# Designing a minibinder against a Prevotellaceae helicase associated domain

Arginine and lysine pose a double problem for a binder: their tips are charged and favor water or a polar partner, while their long stems are hydrophobic. The site considered here, on a helicase associated domain-containing protein from Prevotellaceae, mixes these flexible residues with aromatic and aliphatic ones across a mostly helical surface.

Target sequence: MTQSERWQMQYGQVMAFIATNHRRPSKYYAEERLLWHWLRRNIKLMSKGELPIERKEKFEALIALDEKYRRVNQFK

Starting minibinder, 86 residues: MSREEIDKRLEEILKEAEEVENALFENTKEALEYVLEKADKLEARLQNLYNSISMENAKFYQKEFSDHFEKIQQILEKAEELLKSQ

All structures and effects on binding described here come from computational prediction, and none from experiment. Each step makes one or more substitutions in the template, meaning the best binder design up to that point.

## Helix 3 and the target's N-terminal patch

M55L ranks far higher than the starting design and becomes the template. With methionine at this position, at the beginning of binder helix 3, the calculation finds no reliable placement for the binder. Leucine rests against target M1, R6 and M9. It probably suits this patch because it covers the methionines and the arginine stem with a hydrophobic side chain that is less flexible than methionine.

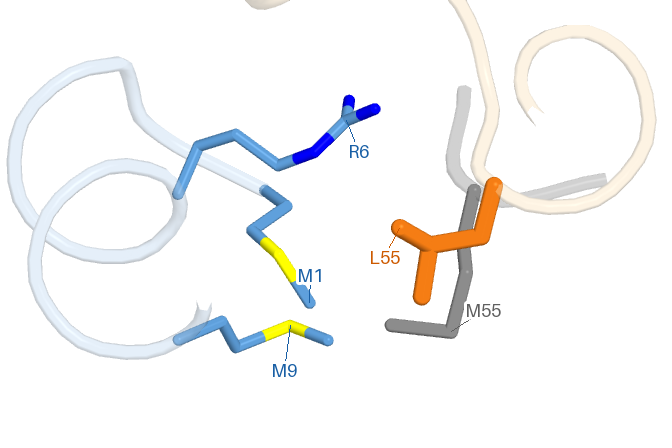
M55L is shown with the old side chain in gray, the new one in orange and target M1, R6 and M9 in blue. Dashes in these pictures mark polar contacts in a single prediction; some don't hold up in repeat predictions, and the text doesn't count them.

S66Y is predicted to be very damaging, so serine stays. In the template this small helix 3 residue lies against target L34, whereas with tyrosine the complex is no longer well defined. A bulky ring may simply not fit so close to the target.

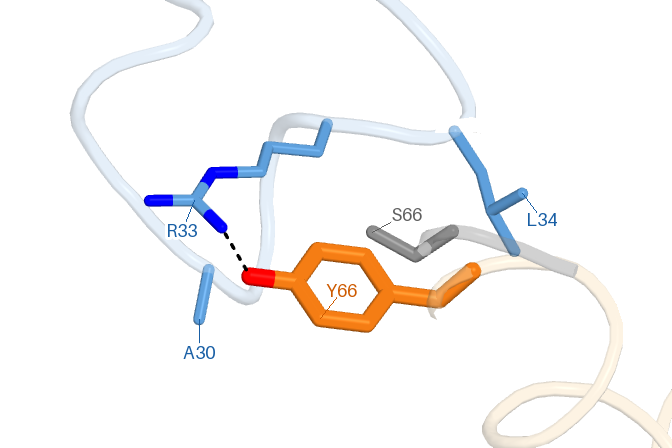
S66Y is shown beside target A30, R33 and L34.

L55E ranks lower and is dropped. Glutamate keeps the contact with target M9 and forms a salt bridge with R6, but gives up leucine's packing on M1. Elsewhere the binder gains hydrogen bonds to target R6 and Q10, while its D40 and E43 lose interactions with target R41. The new polar contacts apparently do not repay those losses.

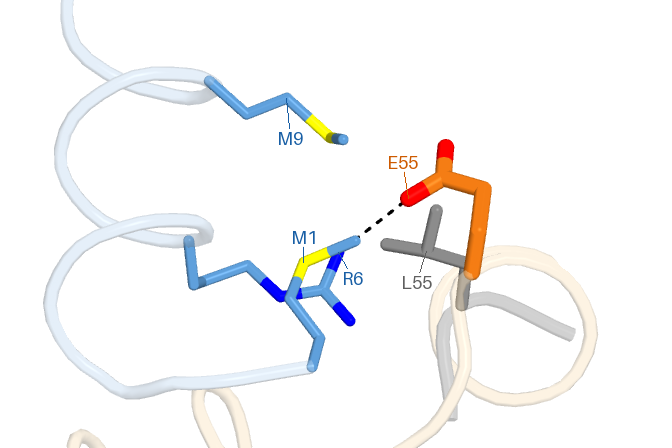
L55E is shown among target M1, R6 and M9.

## Helix 2 and the adjoining positions

Q47D, in helix 2, is predicted to be tolerated, ranking about level with the template, which stays unchanged. Glutamine only grazes target Q10 and W38, and aspartate is similarly marginal against target R41. Binder S66 gains a hydrogen bond to target R33, while hydrogen bonds to target Q3 and some packing on R41 disappear. Neither polar side chain seems to contribute much here.

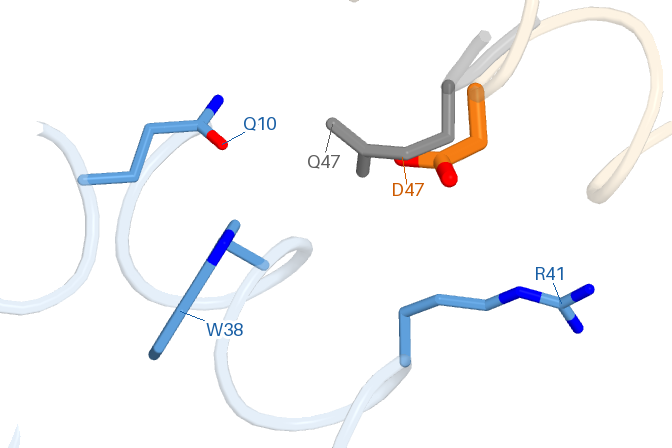
Q47D is shown with target Q10, W38 and R41.

The calculation strongly disfavors E43P+A44Q, and the pair is discarded. On helix 2 of the template, E43 forms salt bridges with target R41 and K44, while A44 just brushes R41. The variant has no dependable binding mode. Proline removes the charge and tends to disrupt a helix, making it a plausible cause, although its effect is not separated from that of A44Q.

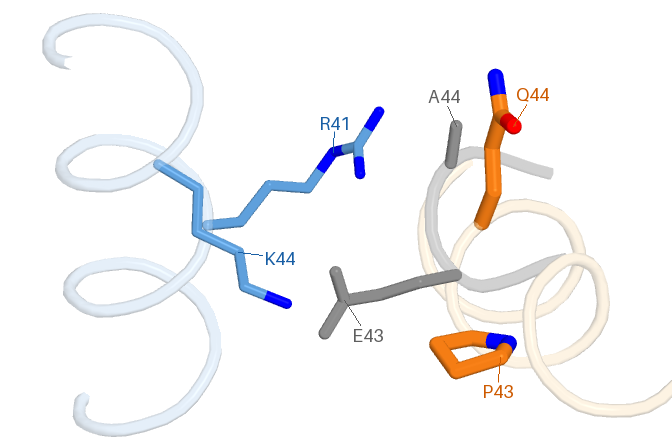
E43P+A44Q is shown facing target R41 and K44.

L55I ranks far lower, and leucine is retained. The packing on target M1, R6 and M9 gives way to an uncertain placement of the whole binder. Isoleucine has the same atoms as leucine but branches next to the backbone, which suggests that shape matters at the start of helix 3.

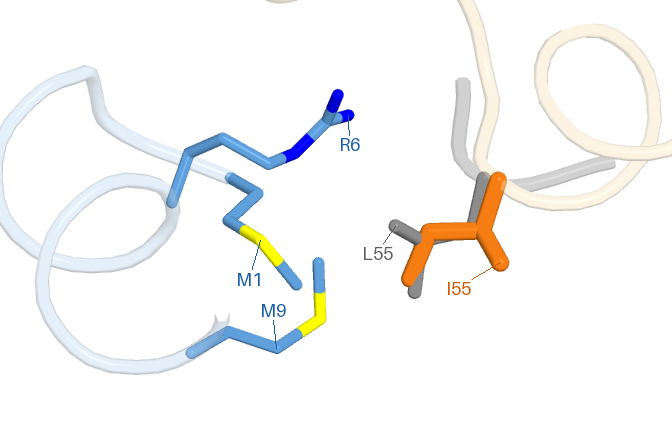
L55I is shown against target M1, R6 and M9.

Q47R+L55E is predicted to diminish binding greatly and is not kept. The light contact of binder Q47 and the packing of L55 are replaced by no consistent interface. L55E alone is less harmful, so arginine appears to add to the damage, perhaps by bringing positive charge near target R41.

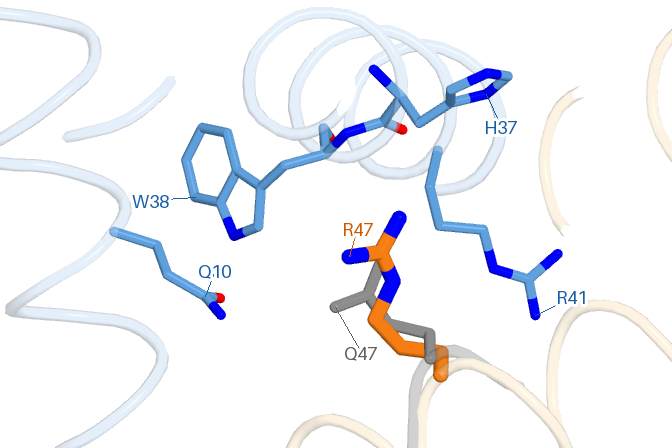
Q47R is shown near target Q10, H37, W38 and R41.

With L55V the design is predicted to bind far worse, leaving the template as it is. No convincing complex emerges. Valine branches like isoleucine and may also be too short to span target M1, R6 and M9. Since methionine fares poorly too, hydrophobicity alone does not account for the preference for leucine.

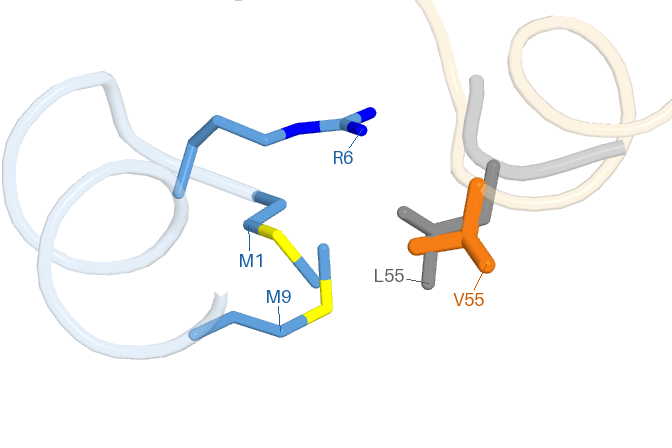
L55V is shown next to target M1, R6 and M9.

D40E+I53L ranks far lower and is set aside. In the template, D40 on helix 2 pairs with target R41, K44 and K48, and the loop residue I53 makes a backbone hydrogen bond to target R6. The variant cannot be placed reliably. Both substitutions preserve chemical character, and the contacts do not explain the loss.

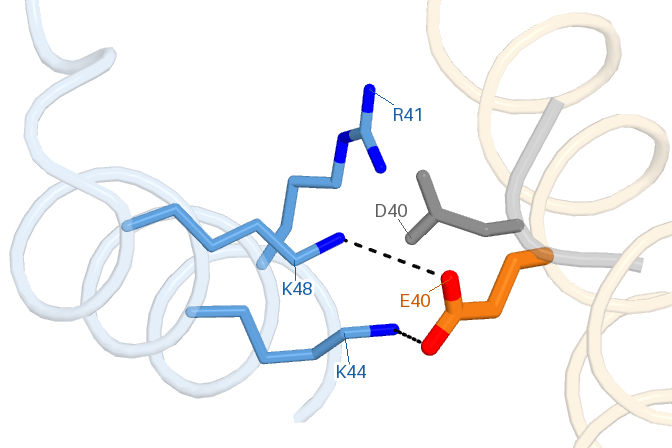
D40E is shown with target R41, K44 and K48.

N51F+Q73K is heavily disfavored, and neither substitution is kept. Binder N51, on helix 2, hydrogen bonds to target Q3 and lies against R6. Binder Q73, on helix 3, rests on target W36, H37 and R40 and hydrogen bonds to R40. After the change, the binding mode is unresolved. Phenylalanine cannot replace the amide's hydrogen bond, and lysine could repel R40, so either or both may be responsible.

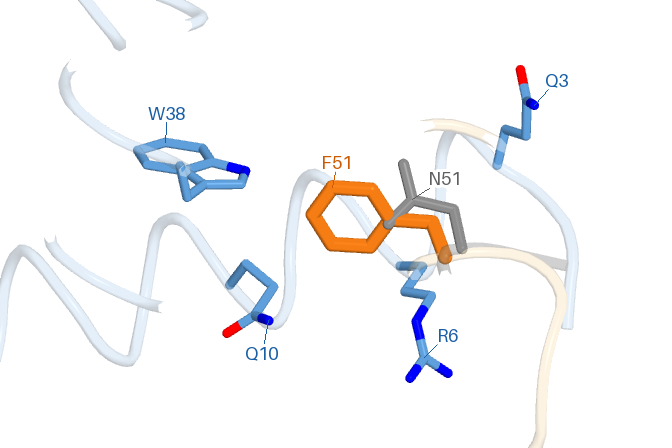
N51F is shown alongside target Q3, R6, Q10 and W38.

## The central surface around target L34

Q47M+F69L is predicted to boost binding, and both substitutions enter the template. Where glutamine hardly reaches the target, methionine lies across L34, H37 and W38. On helix 3, leucine keeps phenylalanine's contacts with target L34 and H37 and adds R33. The acidic residues also shift: binder D40 gains target R40 and loses K48, while binder E43 gains target H37 and loses K44. Better coverage of the central nonpolar surface is a likely explanation, but the credit belongs to the pair.

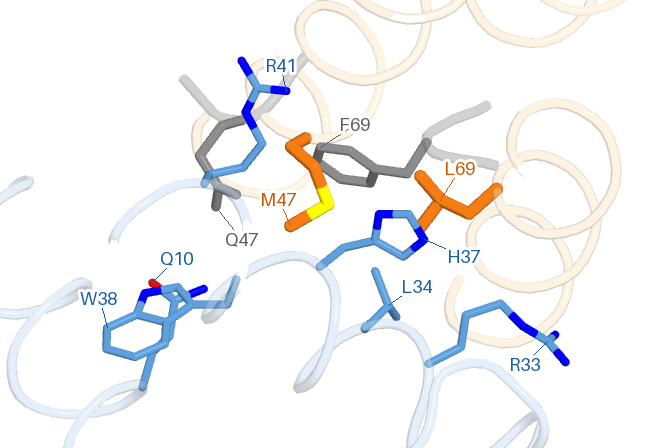
Q47M+F69L is shown with target Q10, R33, L34, H37, W38 and R41.

M47Q+Y50W ranks far below this new template and is rejected. It removes the methionine that covers target L34, H37 and W38, and enlarges binder Y50, a helix 2 residue that touches target L34 and makes a backbone hydrogen bond to R6. No trustworthy arrangement remains. Earlier templates dock with glutamine at 47, which casts suspicion on tryptophan, though those designs also have phenylalanine at 69.

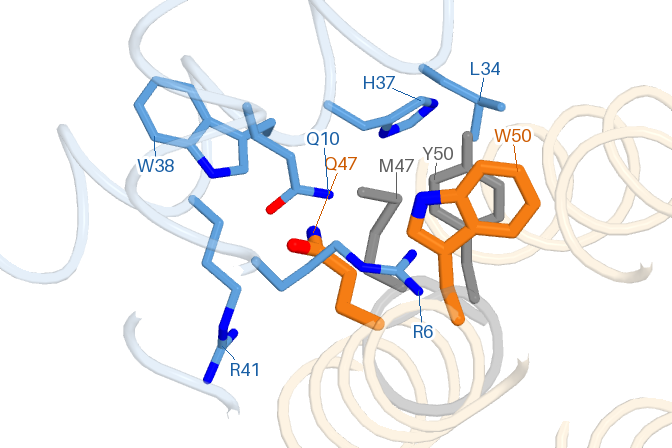
M47Q+Y50W is shown with target R6, Q10, L34, H37, W38 and R41.

Q62F+E70A, both in helix 3, is favored by the calculation and carried forward. Glutamine at 62 contacts target L34, and phenylalanine extends that packing to E31. Alanine at 70 still touches target R33 but gives up glutamate's salt bridge. The ring's broader surface may outweigh that ion pair, although neither substitution is tested alone.

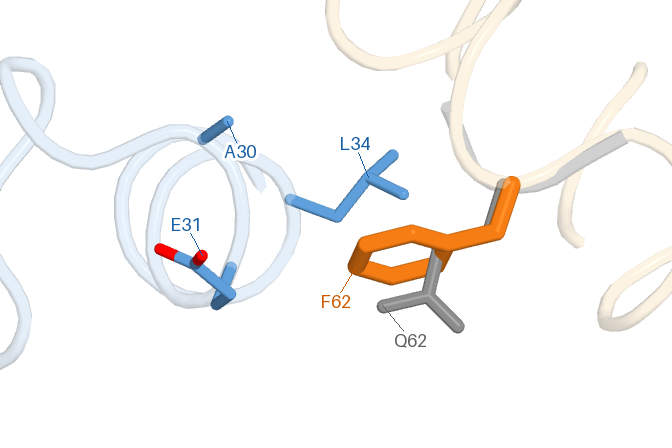
Q62F is shown beside target A30, E31 and L34.

## Helix 3 opposite target H37

D67A+Q73A is predicted to be highly damaging, and the template stands. Binder D67 only skims target R33, and its replacement has no stable contact. Binder Q73 lies against target K27, W36 and H37, which alanine scarcely reaches. Despite some new contacts elsewhere, binder M47 loses target R41 and binder L55 loses target R6. Lost packing at 73 is a reasonable suspect, but a role for D67A cannot be excluded.

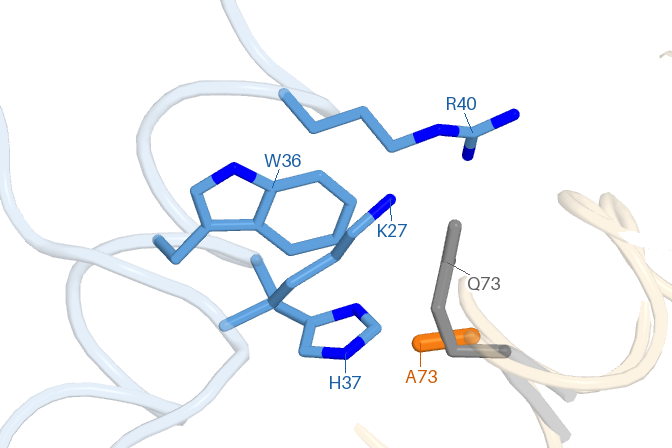
Q73A is shown with target K27, W36, H37 and R40.

Q73N ranks higher and joins the template. The shorter amide trades glutamine's packing on target K27, W36 and H37 for a hydrogen bond to H37. Binder E77 also gains a hydrogen bond to target Y28, while binder D40 loses its salt bridge to target R41. Taken with the alanine variant, this suggests that position 73 can shrink if it still engages the target through a well-placed polar group.

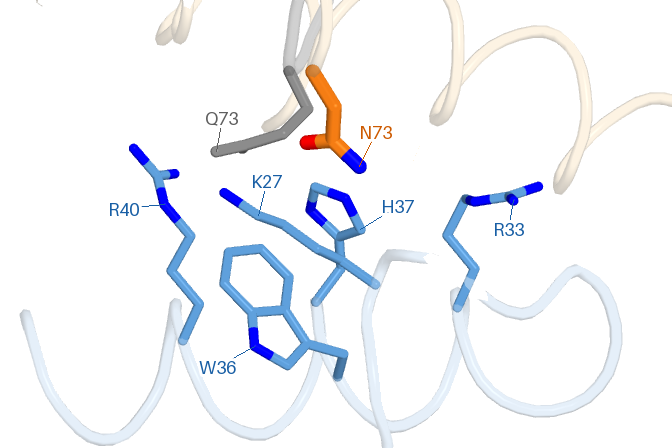
Q73N is shown among target K27, R33, W36, H37 and R40.

L69V is predicted to bind much worse, so leucine remains. Valine touches the same target residues, R33, L34 and H37, so its own contacts do not explain the drop. Elsewhere, binder N73 and E77 lose their hydrogen bonds to target H37 and Y28, and binder M47 loses target R41. A shorter side chain that is less comfortable in a helix may change how helix 3 sits.

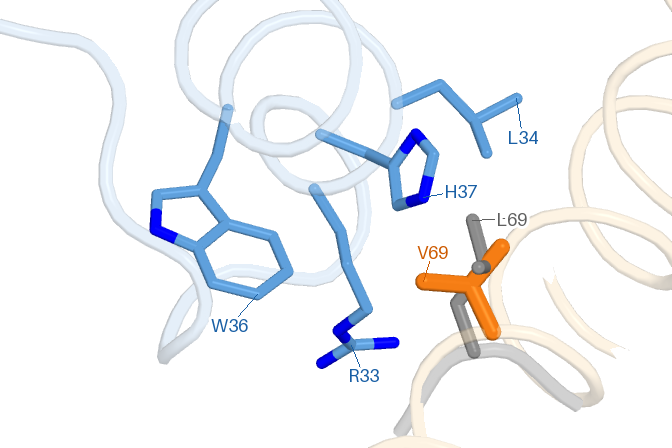
L69V is shown against target R33, L34, W36 and H37.

## The whole interface

The best design carries Q47M+M55L+Q62F+F69L+E70A+Q73N. It ranks far higher than the start, and its interface is predicted with confidence.

Final sequence: MSREEIDKRLEEILKEAEEVENALFENTKEALEYVLEKADKLEARLMNLYNSISLENAKFYFKEFSDHLAKINQILEKAEELLKSQ

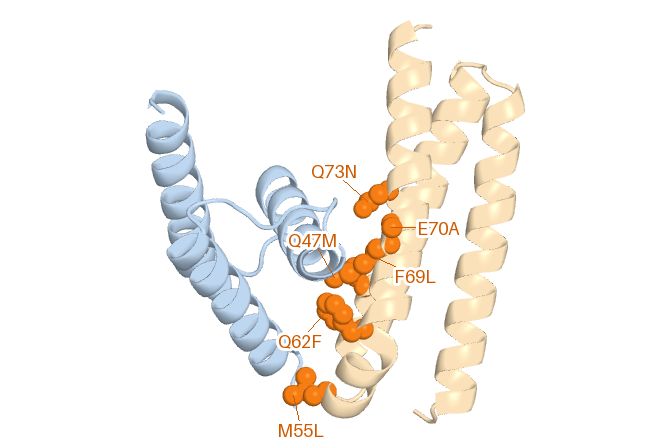
The final complex is shown with the target in pale blue, the binder in pale orange and the side chains that differ from the start as orange spheres.

The predictions favor a binder that covers two nonpolar areas of this target. For the patch formed by target M1, R6 and M9, they prefer leucine at binder position 55 over methionine, glutamate, isoleucine and valine. Around target L34, H37 and W38, they favor aliphatic side chains at binder 47 and 69, methionine and leucine respectively, together with aromatic Y50 and F62. The support for M47 and F62 comes from paired substitutions.

Polar contacts surround this core in the modelled complex. Acidic binder D40 and E43 meet target R40, with D40 also reaching K44, and binder E77 engages target K27 and Y28. The short amides of binder N51 and N73 hydrogen bond to target Q10 and H37, the backbone at binder 50 and 53 holds target R6, and small residues at binder 66 and 70 sit against target R33.

The predictions argue against branching next to the backbone at binder 55 or 69 and against a large ring at 66. With less certainty, because each comes paired with another substitution, they also disfavor proline at 43, positive charge at 47 or 73, alanine at 73, and bulkier aromatic residues at 50 or 51.